The target is a bacterial inorganic diphosphatase: MKVVNHEFWEEITQITTAQQVIIDRPKGQPHPHYPEMIYPLDYGYIENTSASDGGGIDVWVGSLQTKMLTGILCTFDTLKRDAEIKLLLACSARDVETIINFHDHAMKILYIPKPKD

The starting minibinder is: MPKKKIKLNQKEKNENADIAYYEFNLFKEQSGLDDETAEVAALGALKDIVAILGFKVSDSDYDDFMEEVREMI

Backbone model:
Amino acid sequence: MKVVNHEFWEEITQITTAQQVIIDRPKGQPHPHYPEMIYPLDYGYIENTSASDGGGIDVWVGSLQTKMLTGILCTFDTLKRDAEIKLLLACSARDVETIINFHDHAMKILYIPKPKD
Amino acid sequence: MPKKKIKLNQKEKNENADIAYYEFNLFKEQSGLDDETAEVAALGALKDIVAILGFKVSDSDYDDFMEEVREMI
């Protein structure tokens, strides 16, 4: 059984193409609260959007040449007991592994790749 | 860009319930969370998905929908 259908992925893709992606944590920048944590890829948000916390939809931008939606991450902070969705643009499987390894052990992360076609 | 929807239709409810059920099972299988914790994680992720997709749902309708989803998982 497919977890998400074609219409879900199409709607998310439209959001990523219709609005600007703003990178406010570029690759190489230290995390503001944990300076030893260096962002391994560009991280930011989609302008003019709202996630459940009221902020813009969070996005990681990977290393692939074509900047298209490649999947999502579902993150769960076991200490705060809250969950968030992050969009993955241009993320290879290696990029996703790198992003997951950037996070603390208290964070449980699911990777859901966008289906081909 | 703004997409205000007054209420989720039945098709949209079913699709979101499928997402939550998938995530609940993944959190249990891959992260080793117990049922209660995996339920919190899956419903929280669904809440964020609903907001991202721009569905407008009243607080009481949201609570009823999440309880319906909870009973499926």

All structures here are computed rather than measured, so read every effect on binding as a prediction.

Does Q30->L in the binder do anything to binding at all? Yes, it is predicted to weaken it greatly. Q30, on helix 1, only grazes the target's L110, and with leucine the model finds no reliable bound arrangement. So light a contact doesn't explain the loss. The starting design stays.

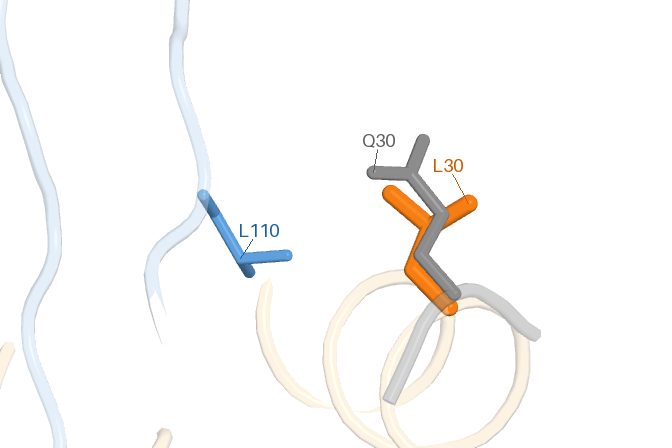
Q30->L beside the target's L110, with the old side chain gray, the new one orange and the target blue. Dashes in these pictures mark polar contacts in a single prediction; the discussion ignores those that don't recur across predictions.

Is the L26->I/D48->Q mutant expected to keep, gain or lose binding? It is likely to lose a great deal. L26 rests against the target's L110, while D48, on helix 2, hydrogen-bonds to the target's S52 and the backbone of S52 and I85. The mutant cannot be placed with confidence. Glutamine may be too long for those bonds, though either replacement could be responsible.

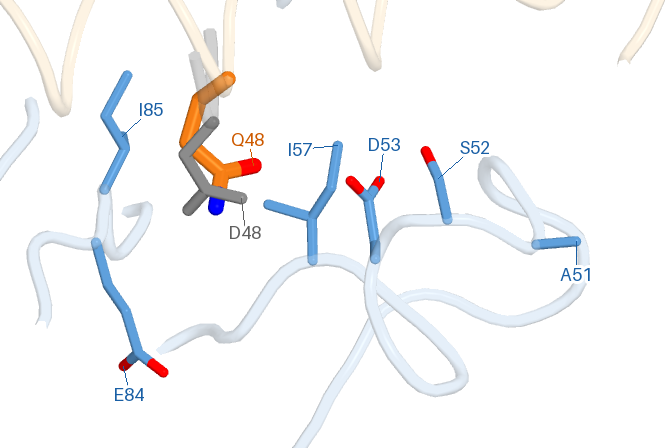
D48->Q among target residues S52, E84 and I85.

Before S31->Q/A45->I goes on the order sheet, does it hurt binding? No, it is predicted to help greatly. On helix 2, A45 hardly reaches the target's A83 and I85, whereas isoleucine packs against its strand residues C74, A83, E84 and I85. On helix 1, Q31 keeps serine's contact with the target's K108 and adds a hydrogen bond to the I109 backbone. Fuller packing and longer reach may both contribute, and this becomes the best design so far.

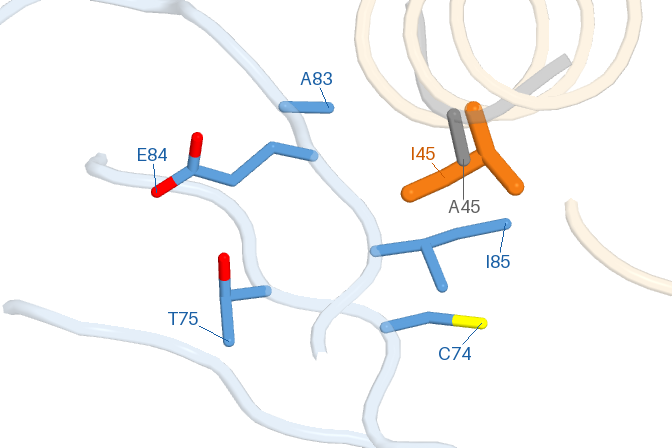
A45->I with target residues C74, A83, E84 and I85.

Should we expect D18->I/L26->H to boost binding? No, expect a decline. Position 18 has no lasting target contact either way. H26 still meets the target's L110, but the binder's F27 and Q30 lose touch with it. A polar ring may suit this greasy patch less well than leucine, though its effect isn't isolated.

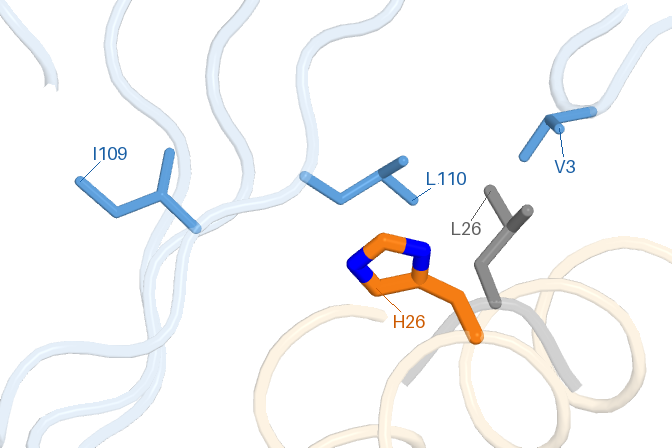
L26->H near target residues V3, I109 and L110.

Does G44->L make any difference to binding? Yes, predicted binding falls sharply. G44, on helix 2, just brushes the target's A83, and the mutant yields no trustworthy complex. The helix probably lies too close to the target here to fit a bulky side chain.

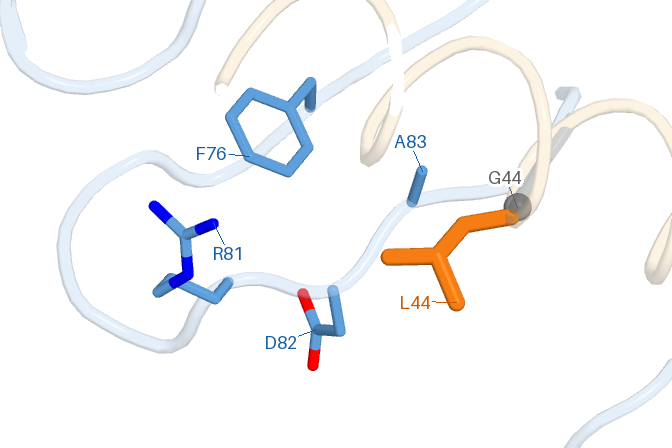
G44->L near target residues F76, R81 and A83.

Will Y22->E/Q31->L keep, gain or lose binding? It is predicted to keep it. E22 touches the target's V3 as tyrosine does. L31 gives up the backbone hydrogen bond but lies against the target's K108, I109 and L110, perhaps an even trade. Neither replacement is carried forward.

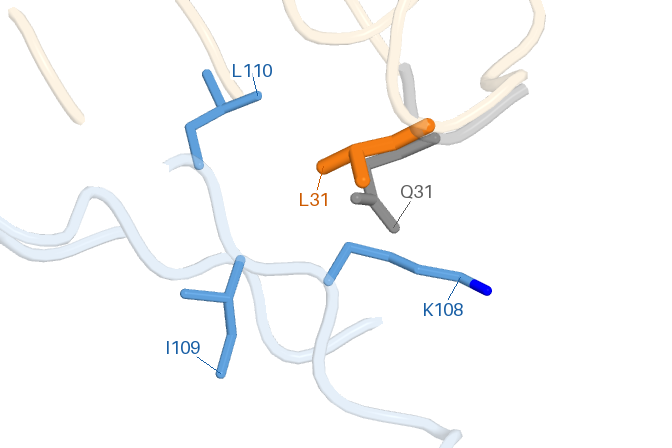
Q31->L alongside target residues K108, I109 and L110.

Would ordering F27->V/I52->V cost us binding? Yes, modelled binding suffers badly. F27 spans the target's C74, F76, K108 and L110, and I52 sits on its A51 and I57. With valines, no convincing complex emerges. Shrinking both side chains plausibly strips away too much hydrophobic packing.

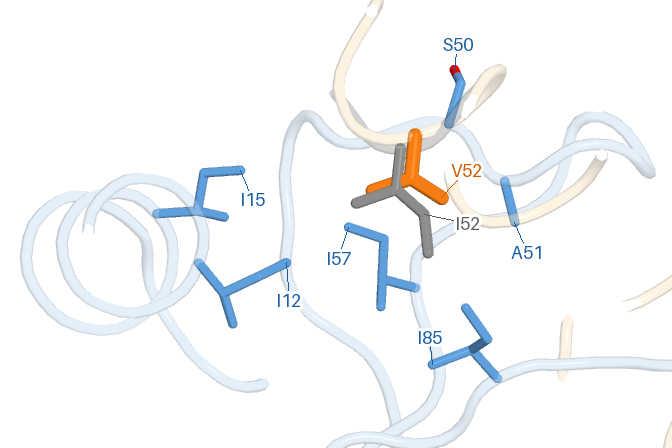
I52->V among target residues A51, I57 and I85.

Is a boost likely from E23->H/D48->V? No, expect a steep decline. H23 settles against the target's I112, which glutamate only skims. V48 touches the target's I85, but its side chain cannot make aspartate's hydrogen bonds to S52 and I85. Losing them is a likely cause, although histidine may share the blame.

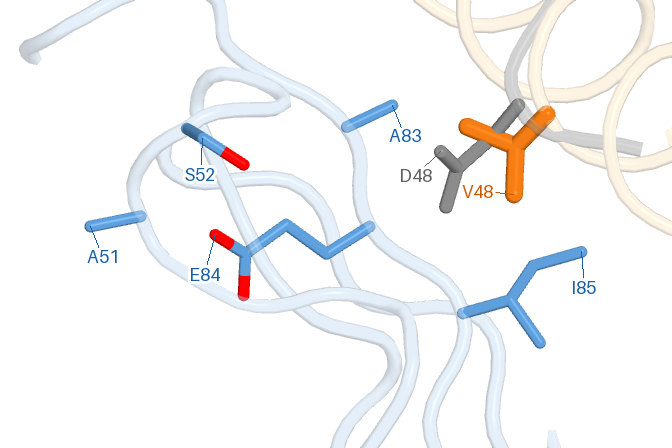
D48->V beside target residues S52, E84 and I85.

Does Y22->E alone do anything to binding? Not really, it is predicted to be neutral. Either side chain leans on the target's V3, so the ring seems dispensable. This also suggests that Q31->L was roughly neutral in the earlier pairing. The best design so far keeps Y22.

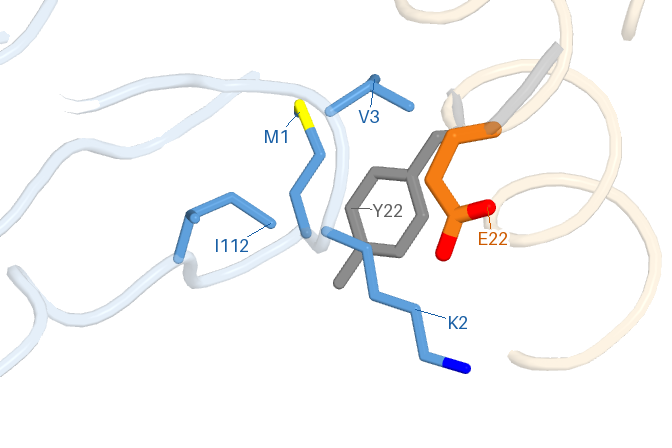
Y22->E near target residues K2, V3 and I112.

Should K3->L/E68->I keep, gain or lose binding? A gain is predicted. Position 3 is in a binder loop and position 68 on helix 3, and neither holds a target contact before or after, so the contacts offer no explanation. An effect on the binder's own fold is possible. Both replacements join the best design so far.

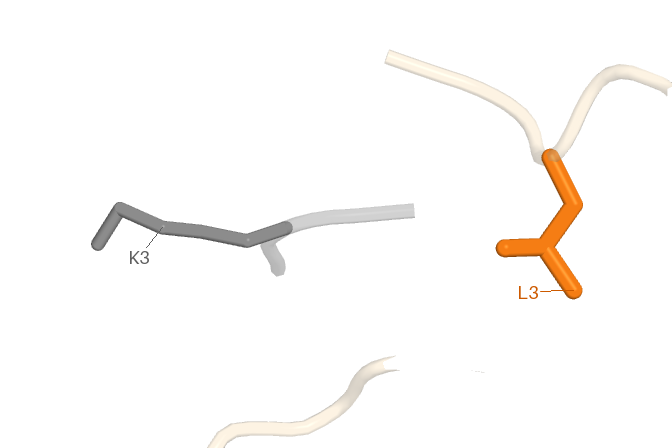
K3->L, with the old binder laid onto the new pose and no target residue close enough to draw.

Before we order Q31->L/I45->Q, does it hurt binding? Yes, predicted binding suffers. L31 again swaps its hydrogen bond for packing. Q45 still touches the target's C74 and A83 and hydrogen-bonds to the backbone of T75 and E84, but loses isoleucine's packing against E84 and I85. Since L31 was tolerated earlier, position 45 is the likelier culprit: polar bonds seem a poor substitute for hydrophobic bulk here.

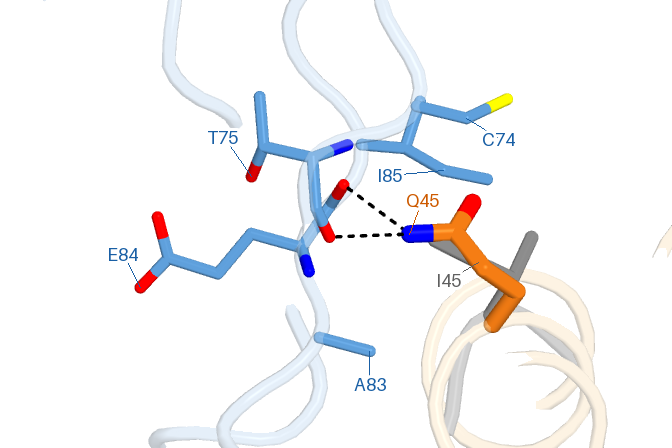
I45->Q with target residues C74, T75, A83, E84 and I85.

Can we expect I45->H/L53->Y to improve binding? No, expect a large drop. I45 fits against the target's strands, and L53, further along helix 2, meets the target's helical F8 and E11. The mutant has no dependable placement. The larger, more polar rings may fit poorly, but their effects can't be separated.

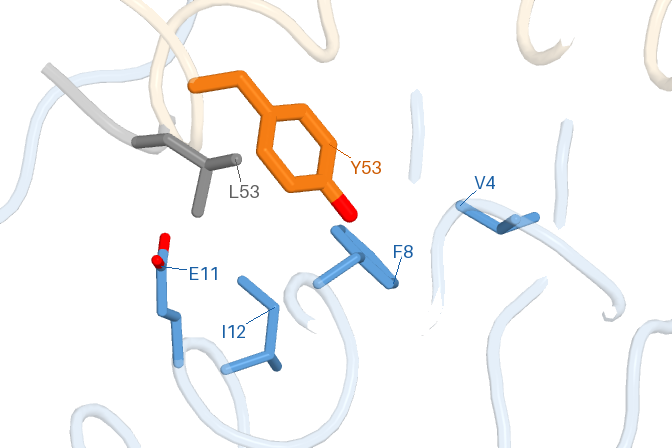
L53->Y, laid onto the earlier design's pose, near target residues F8, E11 and I12.

Does F65->V affect binding at all? Yes, it is predicted to strengthen it. Neither residue at this helix 3 position makes steady contact with the target, and the only interface change is that the binder's D48 stops packing against the target's E84. That leaves the gain unexplained, though valine might let the binder's helices settle differently. V65 enters the best design so far.

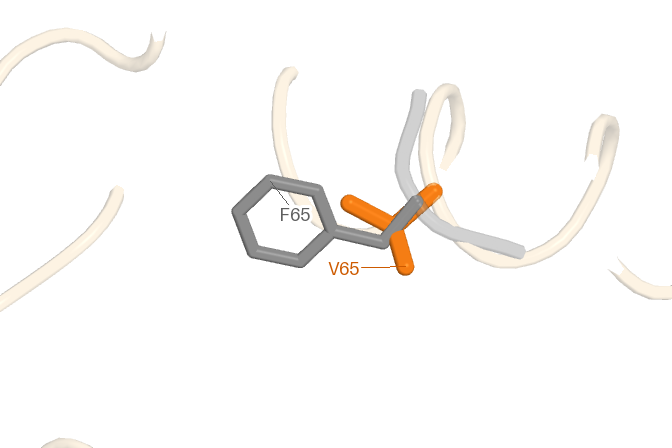
F65->V, with no target residue near enough to be shown.

Is E23->Y/A41->Y expected to keep, gain or lose binding? It is likely to lose heavily. Y23 firms up glutamate's faint contact with the target's I112, and Y41 keeps alanine's contact with the target's F76 while also reaching K108. Meanwhile the binder's F27, Q31 and L33 part from the target's C74, K108 and F76, respectively. The added bulk may prop the surfaces apart.

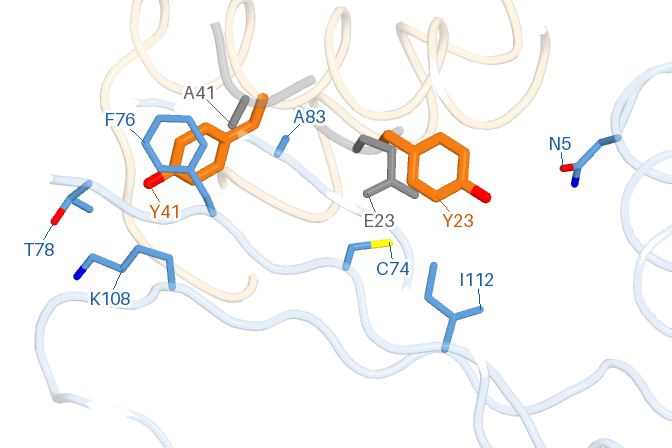
A41->Y and E23->Y with target residues C74, F76, K108 and I112.

If E23->D/F27->L goes on the order sheet, does binding suffer? Yes, severely, by prediction. D23 rests on the target's L110, which glutamate only grazes. L27 also touches L110 but lacks phenylalanine's reach to the target's C74 and F76, and the binder's L33 and I45 lose contacts too. Together with the earlier valine mutant, this suggests the ring matters, though F27 is not changed alone in either.

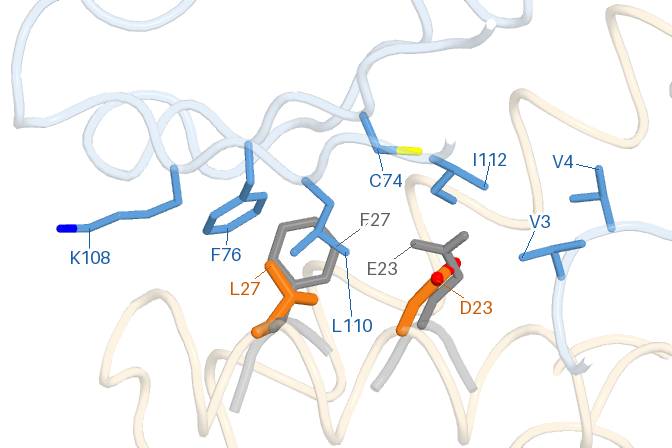
F27->L and E23->D near target residues C74, F76 and L110.

Should we expect a boost from Y22->F/I52->V? No, expect little change. F22 leaves the target's K2 and only brushes I112. V52 holds on to the target's I57 and I85 while exchanging F8 for A51. That tolerance points to position 27 as the main trouble in F27->V/I52->V. Neither replacement is kept.

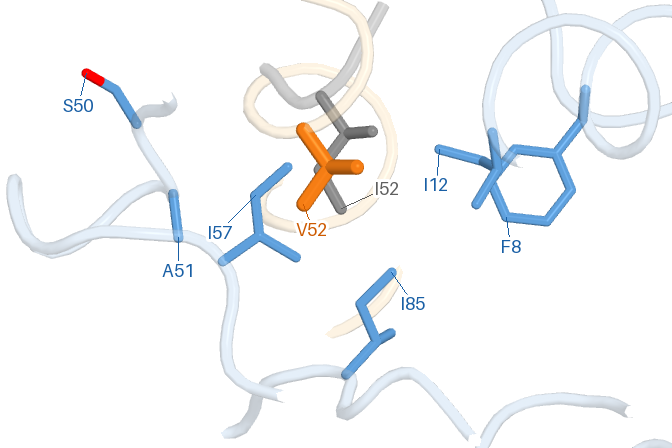
I52->V among target residues F8, A51, I57 and I85.

Does Y22->W change binding at all? Not really, the prediction is neutral. Tryptophan lies against the target's I112 where tyrosine touches K2, apparently trading one dispensable contact for another. Y22 stays.

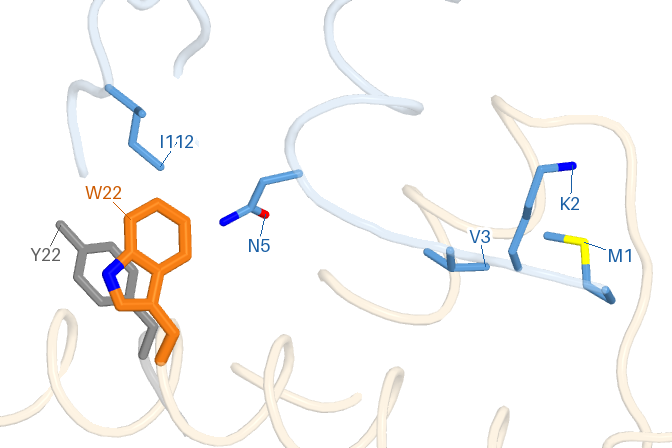
Y22->W near target residues K2, V3 and I112.

The best design overall carries K3->L/S31->Q/A45->I/F65->V/E68->I and is predicted to bind far better than the start, with a confidently modelled interface: MPLKKIKLNQKEKNENADIAYYEFNLFKEQQGLDDETAEVAALGILKDIVAILGFKVSDSDYDDVMEIVREMI

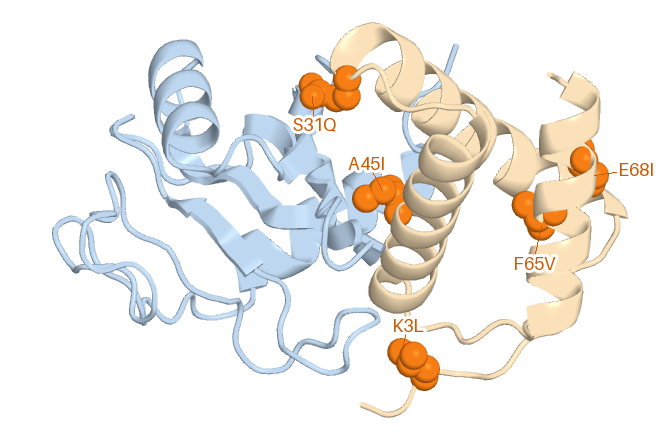
The whole final complex, with the target pale blue, the binder pale orange and side chains that differ from the start as orange spheres.

So what does this target want from a binder? The predictions favor close hydrophobic packing against its strands. On binder helix 1, that means leucine at 26 against the target's L110 and phenylalanine at 27 across C74, F76 and L110. On helix 2, it means isoleucine at 45 against the target's C74 and A83 to I85, with aliphatic residues at 49, 52 and 53 covering the target's F8, I57 and I85 between them. Among the binder's polar residues, they favor aspartate at 48, hydrogen-bonded to the target's S52 and I85, and glutamine over leucine at 30.

There appears to be freedom at binder position 22, and room for glutamine or leucine at 31 and isoleucine or valine at 52. Away from the interface, the predictions favor V65 and the L3/I68 pair, for reasons the contacts don't reveal. They argue against a bulky replacement for the binder's G44. With less certainty, because these replacements came in pairs, they also argue against shrinking F27, replacing D48, putting polar residues at 26 or 45, and crowding 23 and 41 with large rings.